# Shaping a nanobody against a bacterial mRNA interferase

The surface this nanobody covers on its target, a bacterial mRNA interferase, consists of a stretch of helix, a short strand and the loops beside them. Much of it is hydrophobic. Every structure and binding outcome described here is a computer prediction, with no measurement behind it.

Target sequence: MSGLPYQWSVFVVDLDPAVGSEQVGRRPVLVVSREVANAALPVVTALPLTTLREGRRIYPNEVVLPAGTAGLDRDSVVMAHQIRTLSKQRLGALLGRIDDPLLRTAVRAALHVQLDLNS

Starting nanobody: QVQLVESGGGLVQPGGSLRLSCAASRSISSSTPFGWYRQAPGKERESVASHLSEDDIYYADSVKGRFTISRDNAKNTVYLQMNSLKPEDTAVYYCTTLVDDYRFMSWGQGTQVTVSS

The two are predicted to dock like this:
Amino acid sequence: MSGLPYQWSVFVVDLDPAVGSEQVGRRPVLVVSREVANAALPVVTALPLTTLREGRRIYPNEVVLPAGTAGLDRDSVVMAHQIRTLSKQRLGALLGRIDDPLLRTAVRAALHVQLDLNS
Amino acid sequence: QVQLVESGGGLVQPGGSLRLSCAASRSISSSTPFGWYRQAPGKERESVASHLSEDDIYYADSVKGRFTISRDNAKNTVYLQMNSLKPEDTAVYYCTTLVDDYRFMSWGQGTQVTVSS
Repeated sequence: MSGLPYQWSVFVVDLDPAVGSEQVGRRPVLVVSREVANAALPVVTALPLTTLREGRRIYPNEVVLPAGTAGLDRDSVVMAHQIRTLSKQRLGALLGRIDDPLLRTAVRAALHVQLDLNS
Repeated sequence: QVQLVESGGGLVQPGGSLRLSCAASRSISSSTPFGWYRQAPGKERESVASHLSEDDIYYADSVKGRFTISRDNAKNTVYLQMNSLKPEDTAVYYCTTLVDDYRFMSWGQGTQVTVSS
């Protein structure tokens, strides 16, 4: 059992099967659910990440994480519009954690945009 | 695009003090978060201090009580006052902020701080 919290950790997860425009394949996900819920439930809420490609438009419900963040080798995009509930059993290798308060603030802002949260 | 320029680094003996400055190239909202990061050779970048909002200021445990972050909104400048410096504080220090509605992190080229006896 990991001694690290789930919240703000980046794990590799296989997102297949998926439907339509849902993010698919084996990819990093960022857990954003609060740790009290993570401890009490067999699931977590997470945001998939994708590698930033040249020319990709970044929308207000997304955040760019610089390479080196949470063990990521490349600049990556956190996609709040692909928010998922995932079984803890799907969580694979731990890549690292976002410890940076600025980046956590950015991710929270993207979630507020995605979910139409006032404030 | 906002440009950030750090200054005030240098060589100092253990126990000394330095004040880092970070000037923004254009006006930034008074509520825009700012932070200071550092990266020592062979180590990962770490957050040192962050001004997240008027009532939410973060310090890493390793610098709490020794470093103070502040901002002067009239000058579009953020400061890091570093006291009681230790050799472990040796690193390149970067000023950072969030740009384009928090979608991107921006930082400057950094300023070297060396604490050496």

Residues are numbered sequentially along each chain, not by an antibody scheme.

At the start, the binder's Pro33, Leu52, Tyr58 and Leu98 gather around the target's Pro101 and Leu102, while framework Tyr37 hydrogen-bonds to target Asp100. The binder's CDR3 loop reaches along the helix to target Ala109 and across to target Ile58, Val64 and Pro66. Each trial alters the best design so far, called the parent.

## Trial 1: S50N

Q: What does S50N do in the binder's CDR2?

A: It is predicted to diminish binding. Ser50 only grazes target Pro101 and Leu102. The larger asparagine rests against Pro101, but elsewhere the binder's Trp107 loses target Pro66. A polar amide may be a poor partner for a proline ring. The parent stays.

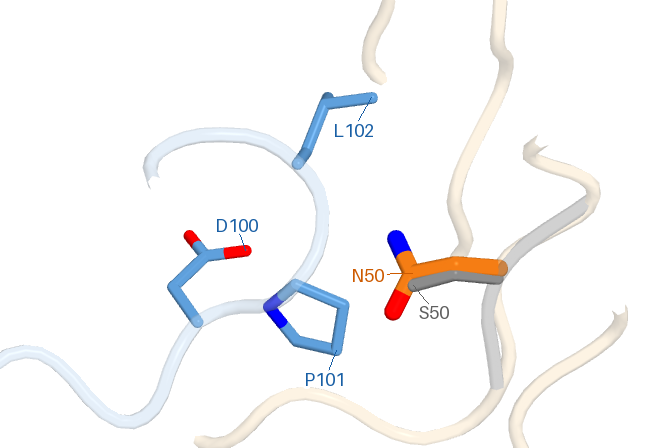
S50N near target Asp100, Pro101 and Leu102, with the old side chain gray, the new one orange and target residues blue. Throughout, dashed lines are the polar contacts of just the one model drawn; only those that persist from model to model count as bonds in the text.

## Trial 2: F34M, G35N, Y58V, L98N

Q: How do F34M, G35N, Y58V and L98N fare together?

A: Computed binding drops steeply, and no reliable pose emerges. In the parent, binder Phe34 and Gly35 brush target Leu102, Tyr58 lies on target Pro101, and Leu98 meets target Leu102 and Ala106. Putting asparagines beside a leucine is a plausible cost, though no single change can be blamed.

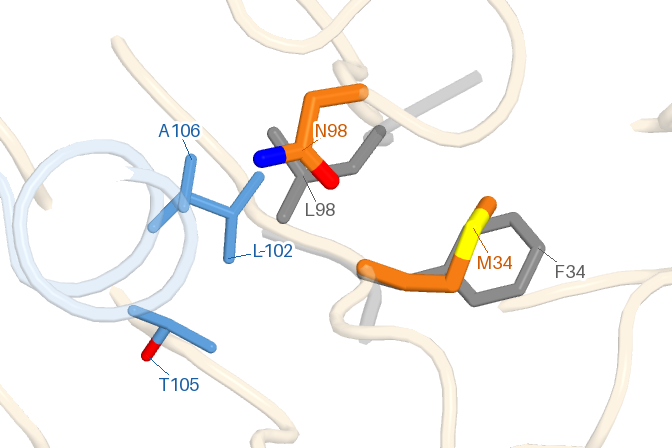
L98N and F34M, laid onto the parent's pose, with target Leu102, Thr105 and Ala106.

## Trial 3: G35V

Q: What follows from G35V alone, in CDR1?

A: The variant comes out far behind in the prediction, without a dependable placement. Binder Gly35 makes only slight contact with target Leu102. Valine matches leucine chemically, so the likelier problem is space: having no side chain, glycine may leave room that Leu102 needs.

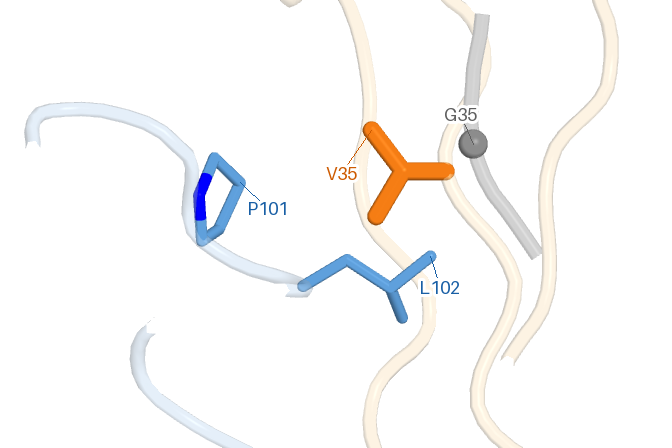
G35V beside target Pro101 and Leu102.

## Trial 4: P33S, S50D, L52W, T97I

Q: What about P33S, S50D, L52W and T97I?

A: They are predicted to diminish binding sharply, leaving the pose uncertain. Binder Pro33 and Leu52 press on target Leu102 in the parent, with Ser50 and Thr97 at its edge. Added charge, added bulk or the loss of proline's rigidity could each disturb this hydrophobic cluster.

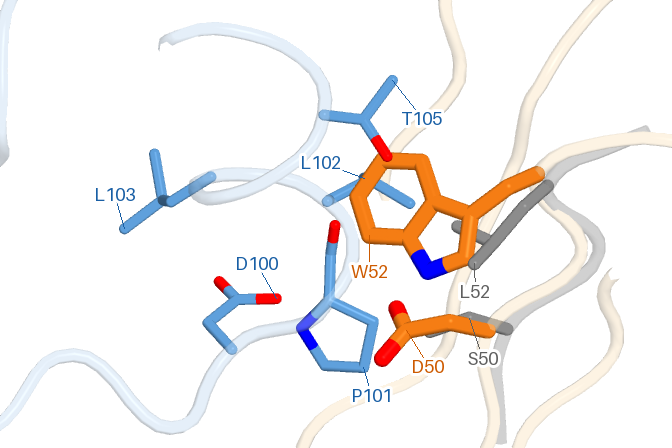
L52W and S50D, laid onto the parent's pose, near target Asp100, Pro101 and Leu102.

## Trial 5: F34M, T97I, Y102S, R103L

Q: Where do F34M, T97I, Y102S and R103L lead?

A: Computed binding goes far down, and the complex has no trustworthy arrangement. The parent's Tyr102 covers target Thr105, Ala106 and Ala109, and its Arg103 hydrogen-bonds to the backbone of target Ile58. Serine offers little cover, and a leucine side chain cannot hydrogen-bond. Either could matter, as could the changes near target Leu102.

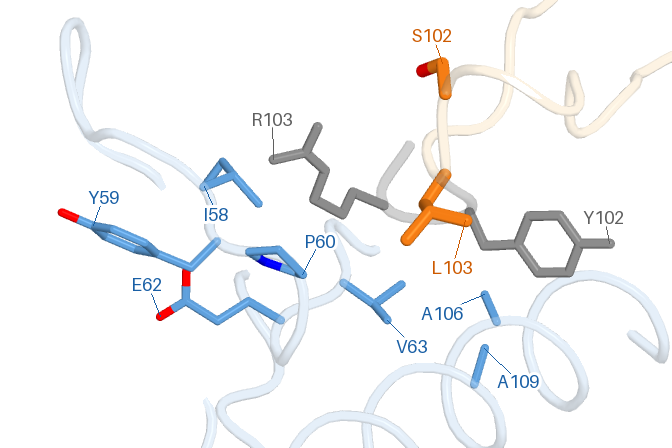
R103L and Y102S, laid onto the parent's pose, with target Ile58, Pro60, Ala106 and Ala109.

## Trial 6: M105F

Q: What is the effect of M105F in CDR3?

A: It is predicted to diminish binding greatly, with no convincing pose. Binder Met105 fits among target Pro66, Leu102 and Leu103. Phenylalanine is also hydrophobic, but its broad, rigid ring probably cannot follow the contours that a flexible chain can.

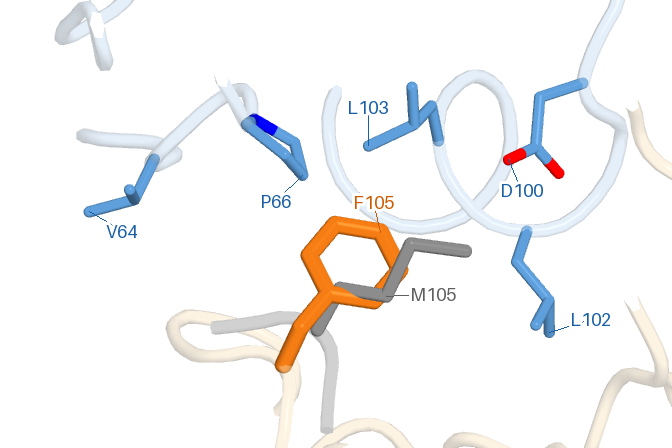
M105F among target Pro66, Leu102 and Leu103.

## Trial 7: Y102W

Q: What does Y102W do, also in CDR3?

A: It is predicted to boost binding. Binder Tyr102 lies on target Thr105, Ala106 and Ala109, whereas tryptophan holds Thr105 and Ala109 but gives up Ala106. The contacts alone do not explain the gain. Perhaps the wider ring better covers a helix face made of small side chains. This variant becomes the parent.

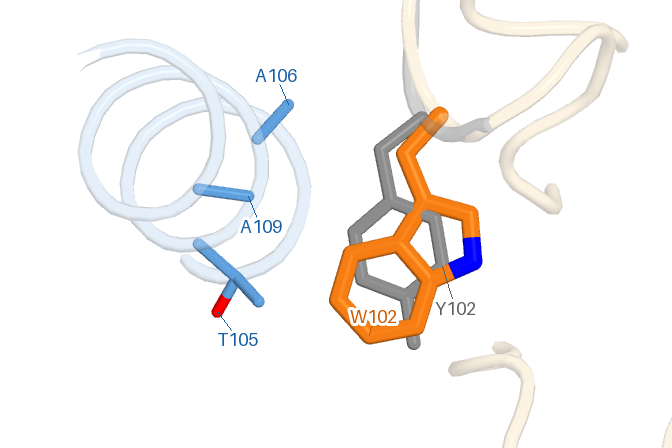
Y102W against target Thr105, Ala106 and Ala109.

## Trial 8: F34V

Q: And F34V, in CDR1?

A: Computed binding goes up. Valine, like phenylalanine, hardly touches target Leu102, but the neighbouring binder Pro33 now also reaches target Thr105. The benefit looks indirect, as though the smaller residue lets CDR1 settle against the helix. F34V is carried forward.

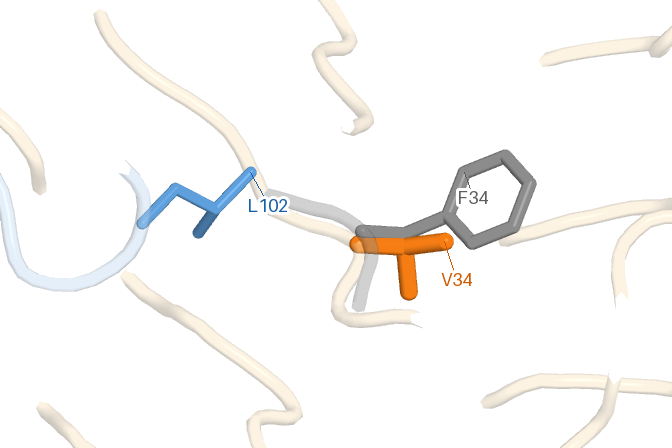
F34V near target Leu102.

## Trial 9: P33I, G35R, Y58W, F104V

Q: How does the binder respond to P33I, G35R, Y58W and F104V?

A: It falls far behind in the prediction and finds no clear pose. The parent's Pro33 and Tyr58 sit on the target helix, and its Phe104 covers target Ile58 and Val64. Given the G35V result, a long, charged arginine in place of binder Gly35 is a natural suspect, though an unproven one.

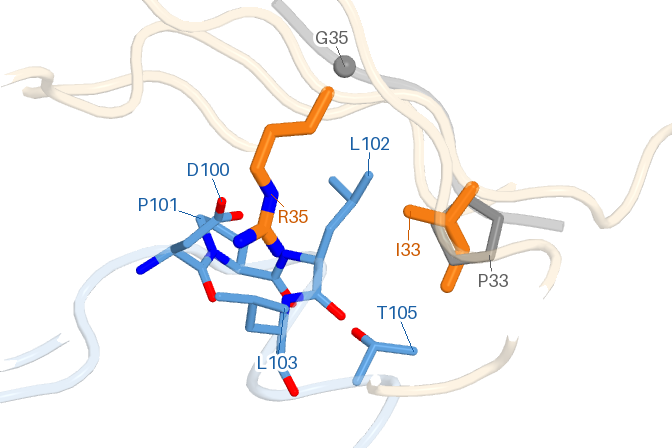
G35R and P33I, laid onto the parent's pose, around target Pro101, Leu102 and Thr105.

## Trial 10: T97M

Q: What happens with T97M, at the base of CDR3?

A: Computed binding goes down heavily. Methionine skims target Leu102 just as threonine does, yet binder Pro33 loses both target Leu102 and Thr105. The longer side chain may push CDR1 out of position, so a residue with little direct contact can still matter.

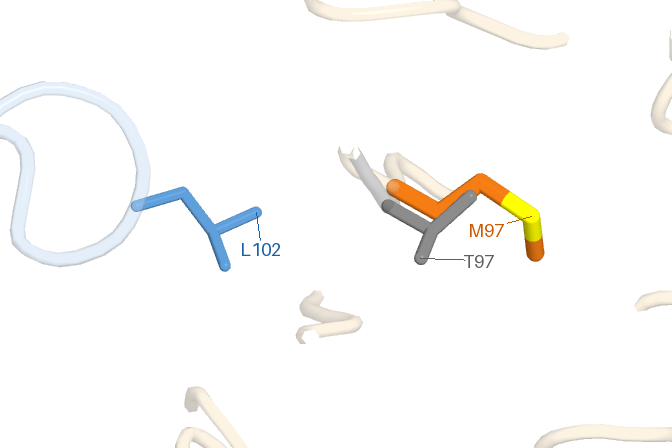
T97M near target Leu102.

## Trial 11: M105L

Q: What does M105L bring?

A: Predicted binding is essentially unchanged. In this parent, binder Met105 touches target Leu102 and Leu103, and leucine keeps both while adding Pro66. The extra contact earns no clear advantage, which suggests that either aliphatic chain fills the space adequately. The parent keeps methionine.

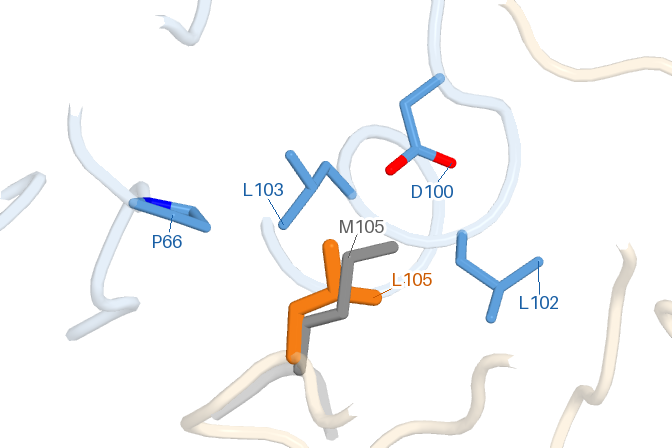
M105L with target Pro66, Leu102 and Leu103.

## Trial 12: P33K, G35N, Y58D, T97S

Q: What comes of P33K, G35N, Y58D and T97S?

A: A large loss of binding is predicted, and no pose is well supported. In the parent, these binder positions border target Pro101, Leu102 and Thr105. Charged and polar groups are costly to bury against nonpolar side chains, which may explain the combined result.

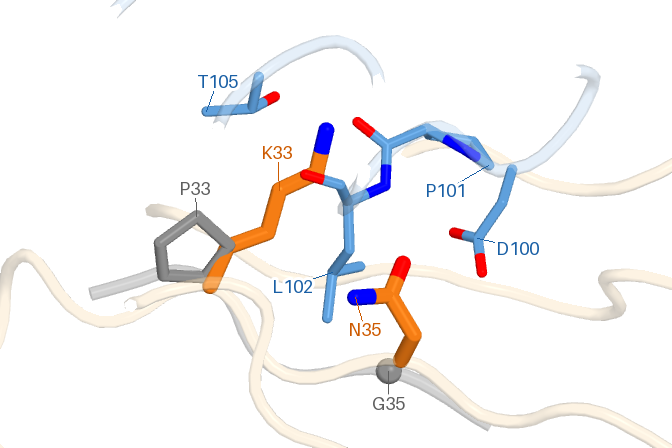
P33K and G35N, laid onto the parent's pose, near target Pro101, Leu102 and Thr105.

## Trial 13: M105N

Q: How does M105N compare with the parent?

A: It comes out far behind in the prediction. Asparagine gives up methionine's hold on target Leu102 and Leu103, makes no lasting contact, and the binder shifts. Binder Trp102 leaves target Thr105, and binder Arg103 loses target Ile58, hydrogen bond included. Binder Tyr37 gains a hydrogen bond to target Asp100 and binder Asp101 meets target Ile58, but these do not compensate. A hydrophobic residue at binder position 105 appears to anchor CDR3.

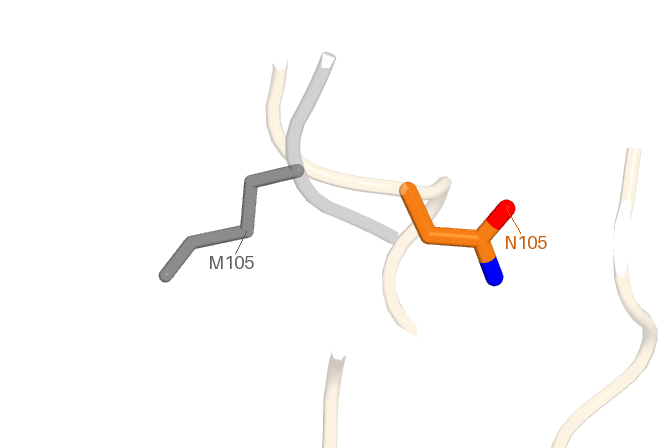
M105N, with the old binder laid onto the new pose and no target residue close enough to draw.

## Trial 14: S50I, T97F, L98V, R103Y

Q: What do S50I, T97F, L98V and R103Y do as a group?

A: They send computed binding far down, with the placement unresolved. The parent's Ser50 touches target Pro101, its Leu98 spans target Leu102 and Ala106, and its Arg103 engages target Ile58, Pro60 and Val64. Shortening Leu98 or replacing Arg103 could weaken those contacts, and phenylalanine adds bulk at binder position 97, as methionine does. Their shares cannot be separated.

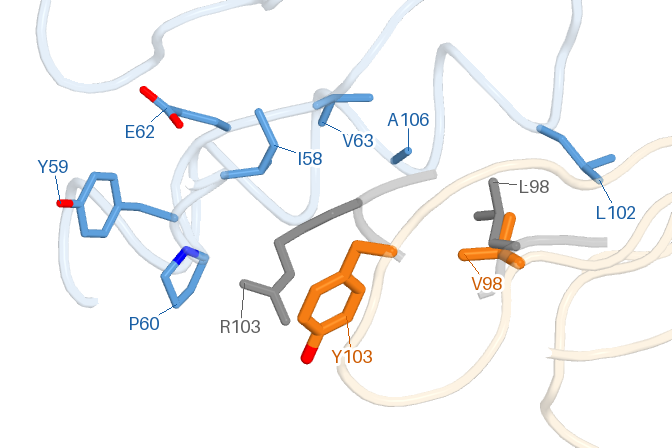
R103Y and L98V, laid onto the parent's pose, with target Ile58, Pro60, Leu102 and Ala106.

## Trial 15: Y58K, D101G, F104Y, M105L

Q: How do Y58K, D101G, F104Y and M105L fare?

A: The variant comes out ahead in the prediction. Binder Lys58 rests on target Pro101 as tyrosine does in the parent, presumably through its hydrocarbon stem. Binder Tyr104 keeps phenylalanine's contacts with target Ile58 and Val64, and binder Leu105 adds target Pro66. Neither aspartate nor glycine at binder position 101 touches the target steadily. M105L alone is neutral, so the gain probably involves the other changes, though the contacts do not show which. All four pass into the new parent.

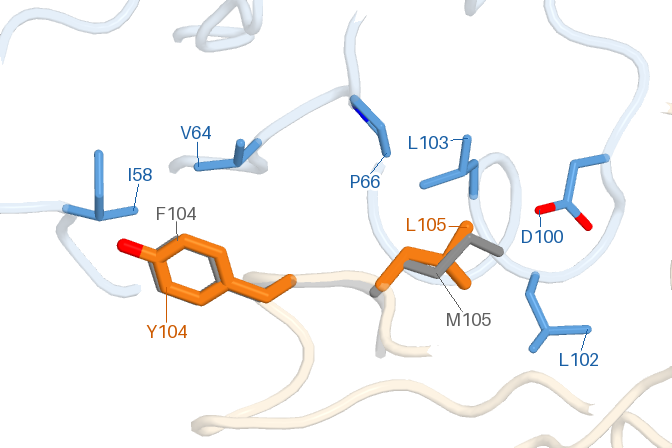
M105L and F104Y with target Ile58, Val64, Pro66, Leu102 and Leu103.

## Trial 16: G35Y, S50V, K58F, W102M

Q: What is the result of G35Y, S50V, K58F and W102M?

A: They are predicted to diminish binding severely, and no credible pose remains. Binder Ser50 and Lys58 both meet target Pro101 in the parent. Besides altering these, the variant puts a ring at binder Gly35, beside target Leu102, and removes the tryptophan from target Thr105 and Ala109. Crowding and lost coverage are both possible causes.

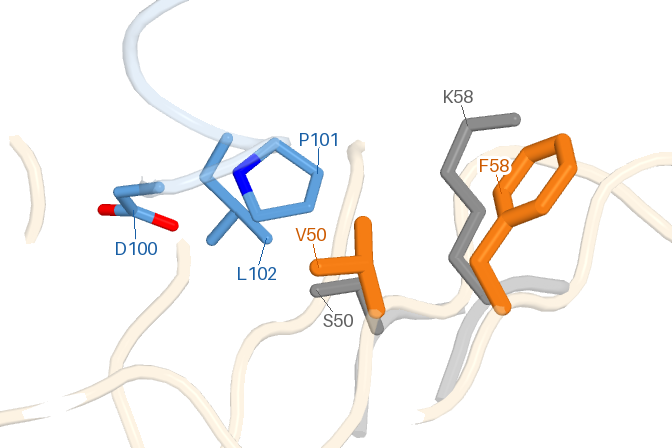
K58F and S50V, laid onto the parent's pose, near target Asp100, Pro101 and Leu102.

## Trial 17: L52R, K58I, L98M, Y104L

Q: What about L52R, K58I, L98M and Y104L?

A: Computed binding plunges, and the pose is in doubt. The parent's Leu52 and Lys58 lie on target Pro101, its Leu98 on target Leu102 and Ala106, and its Tyr104 on target Ile58 and Val64. Arginine brings charge to a nonpolar contact and Y104L removes a ring, but neither change is tested alone.

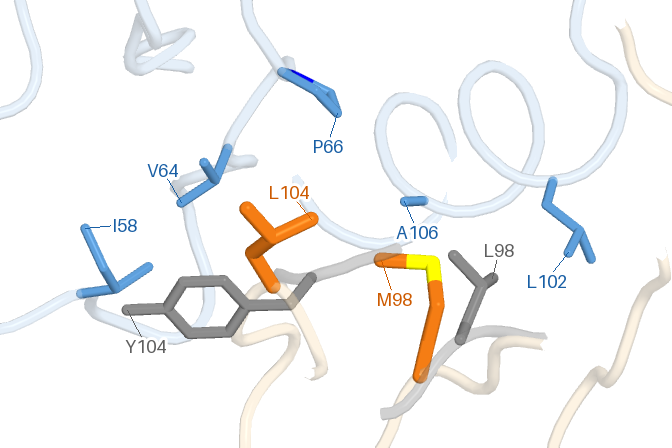
Y104L and L98M with target Ile58, Val64, Leu102 and Ala106.

## Trial 18: L105I

Q: What does L105I do?

A: Computed binding holds about level. Isoleucine touches target Pro66, Leu102 and Leu103 just as leucine does, so the position of the branch seems to matter little. The parent retains leucine.

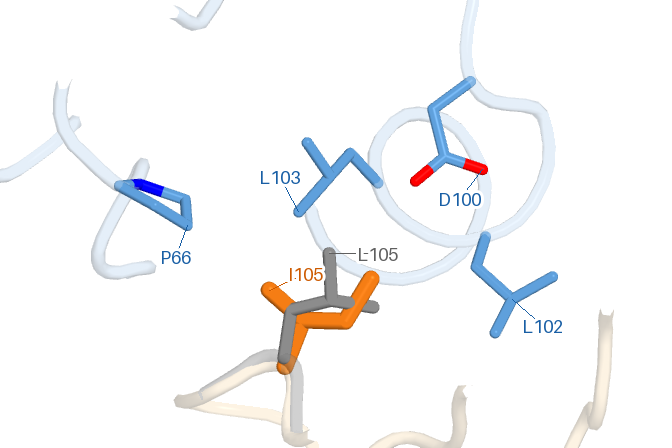
L105I among target Pro66, Leu102 and Leu103.

## The resulting design

The best design is the one from trial 15, carrying F34V, Y58K, D101G, Y102W, F104Y and M105L. It comes out far ahead of the start in the prediction, with a confidently modelled interface. Its framework contributes too: Arg45 hydrogen-bonds to the backbone of target Ala67, and Trp107 rests on target Pro66.

Final sequence: QVQLVESGGGLVQPGGSLRLSCAASRSISSSTPVGWYRQAPGKERESVASHLSEDDIKYADSVKGRFTISRDNAKNTVYLQMNSLKPEDTAVYYCTTLVDGWRYLSWGQGTQVTVSS

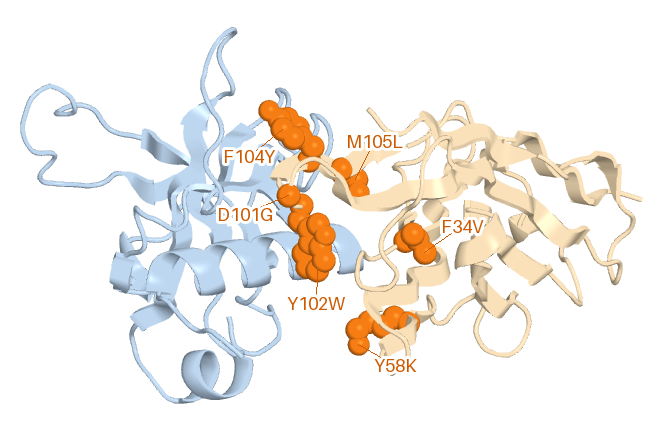
The final complex, with the target pale blue, the binder pale orange and side chains that differ from the start as orange spheres.

## What this target wants from a binder

The predictions favor a close, largely nonpolar fit around target Pro101 and Leu102, supplied by binder Pro33, Ser50, Leu52, Lys58 and Leu98. Against target Pro66, Leu102 and Leu103, they favor an aliphatic side chain at binder position 105, whether methionine, leucine or isoleucine. Tryptophan is preferred to tyrosine at binder position 102, over target Thr105 and Ala109, and valine to phenylalanine at binder position 34.

Every well-placed, favored design also keeps an aromatic ring at binder position 104, on target Ile58 and Val64, and binder Arg103, with hydrogen bonds to the backbone of those same residues. Replacements that remove the ring or the arginine appear only in combinations, so the need for them is less certain.

The predictions argue against enlarging binder Gly35 or Thr97, against asparagine at binder position 50, and against phenylalanine or asparagine at binder position 105. On this surface, they favor hydrophobic side chains only where there seems to be room for them.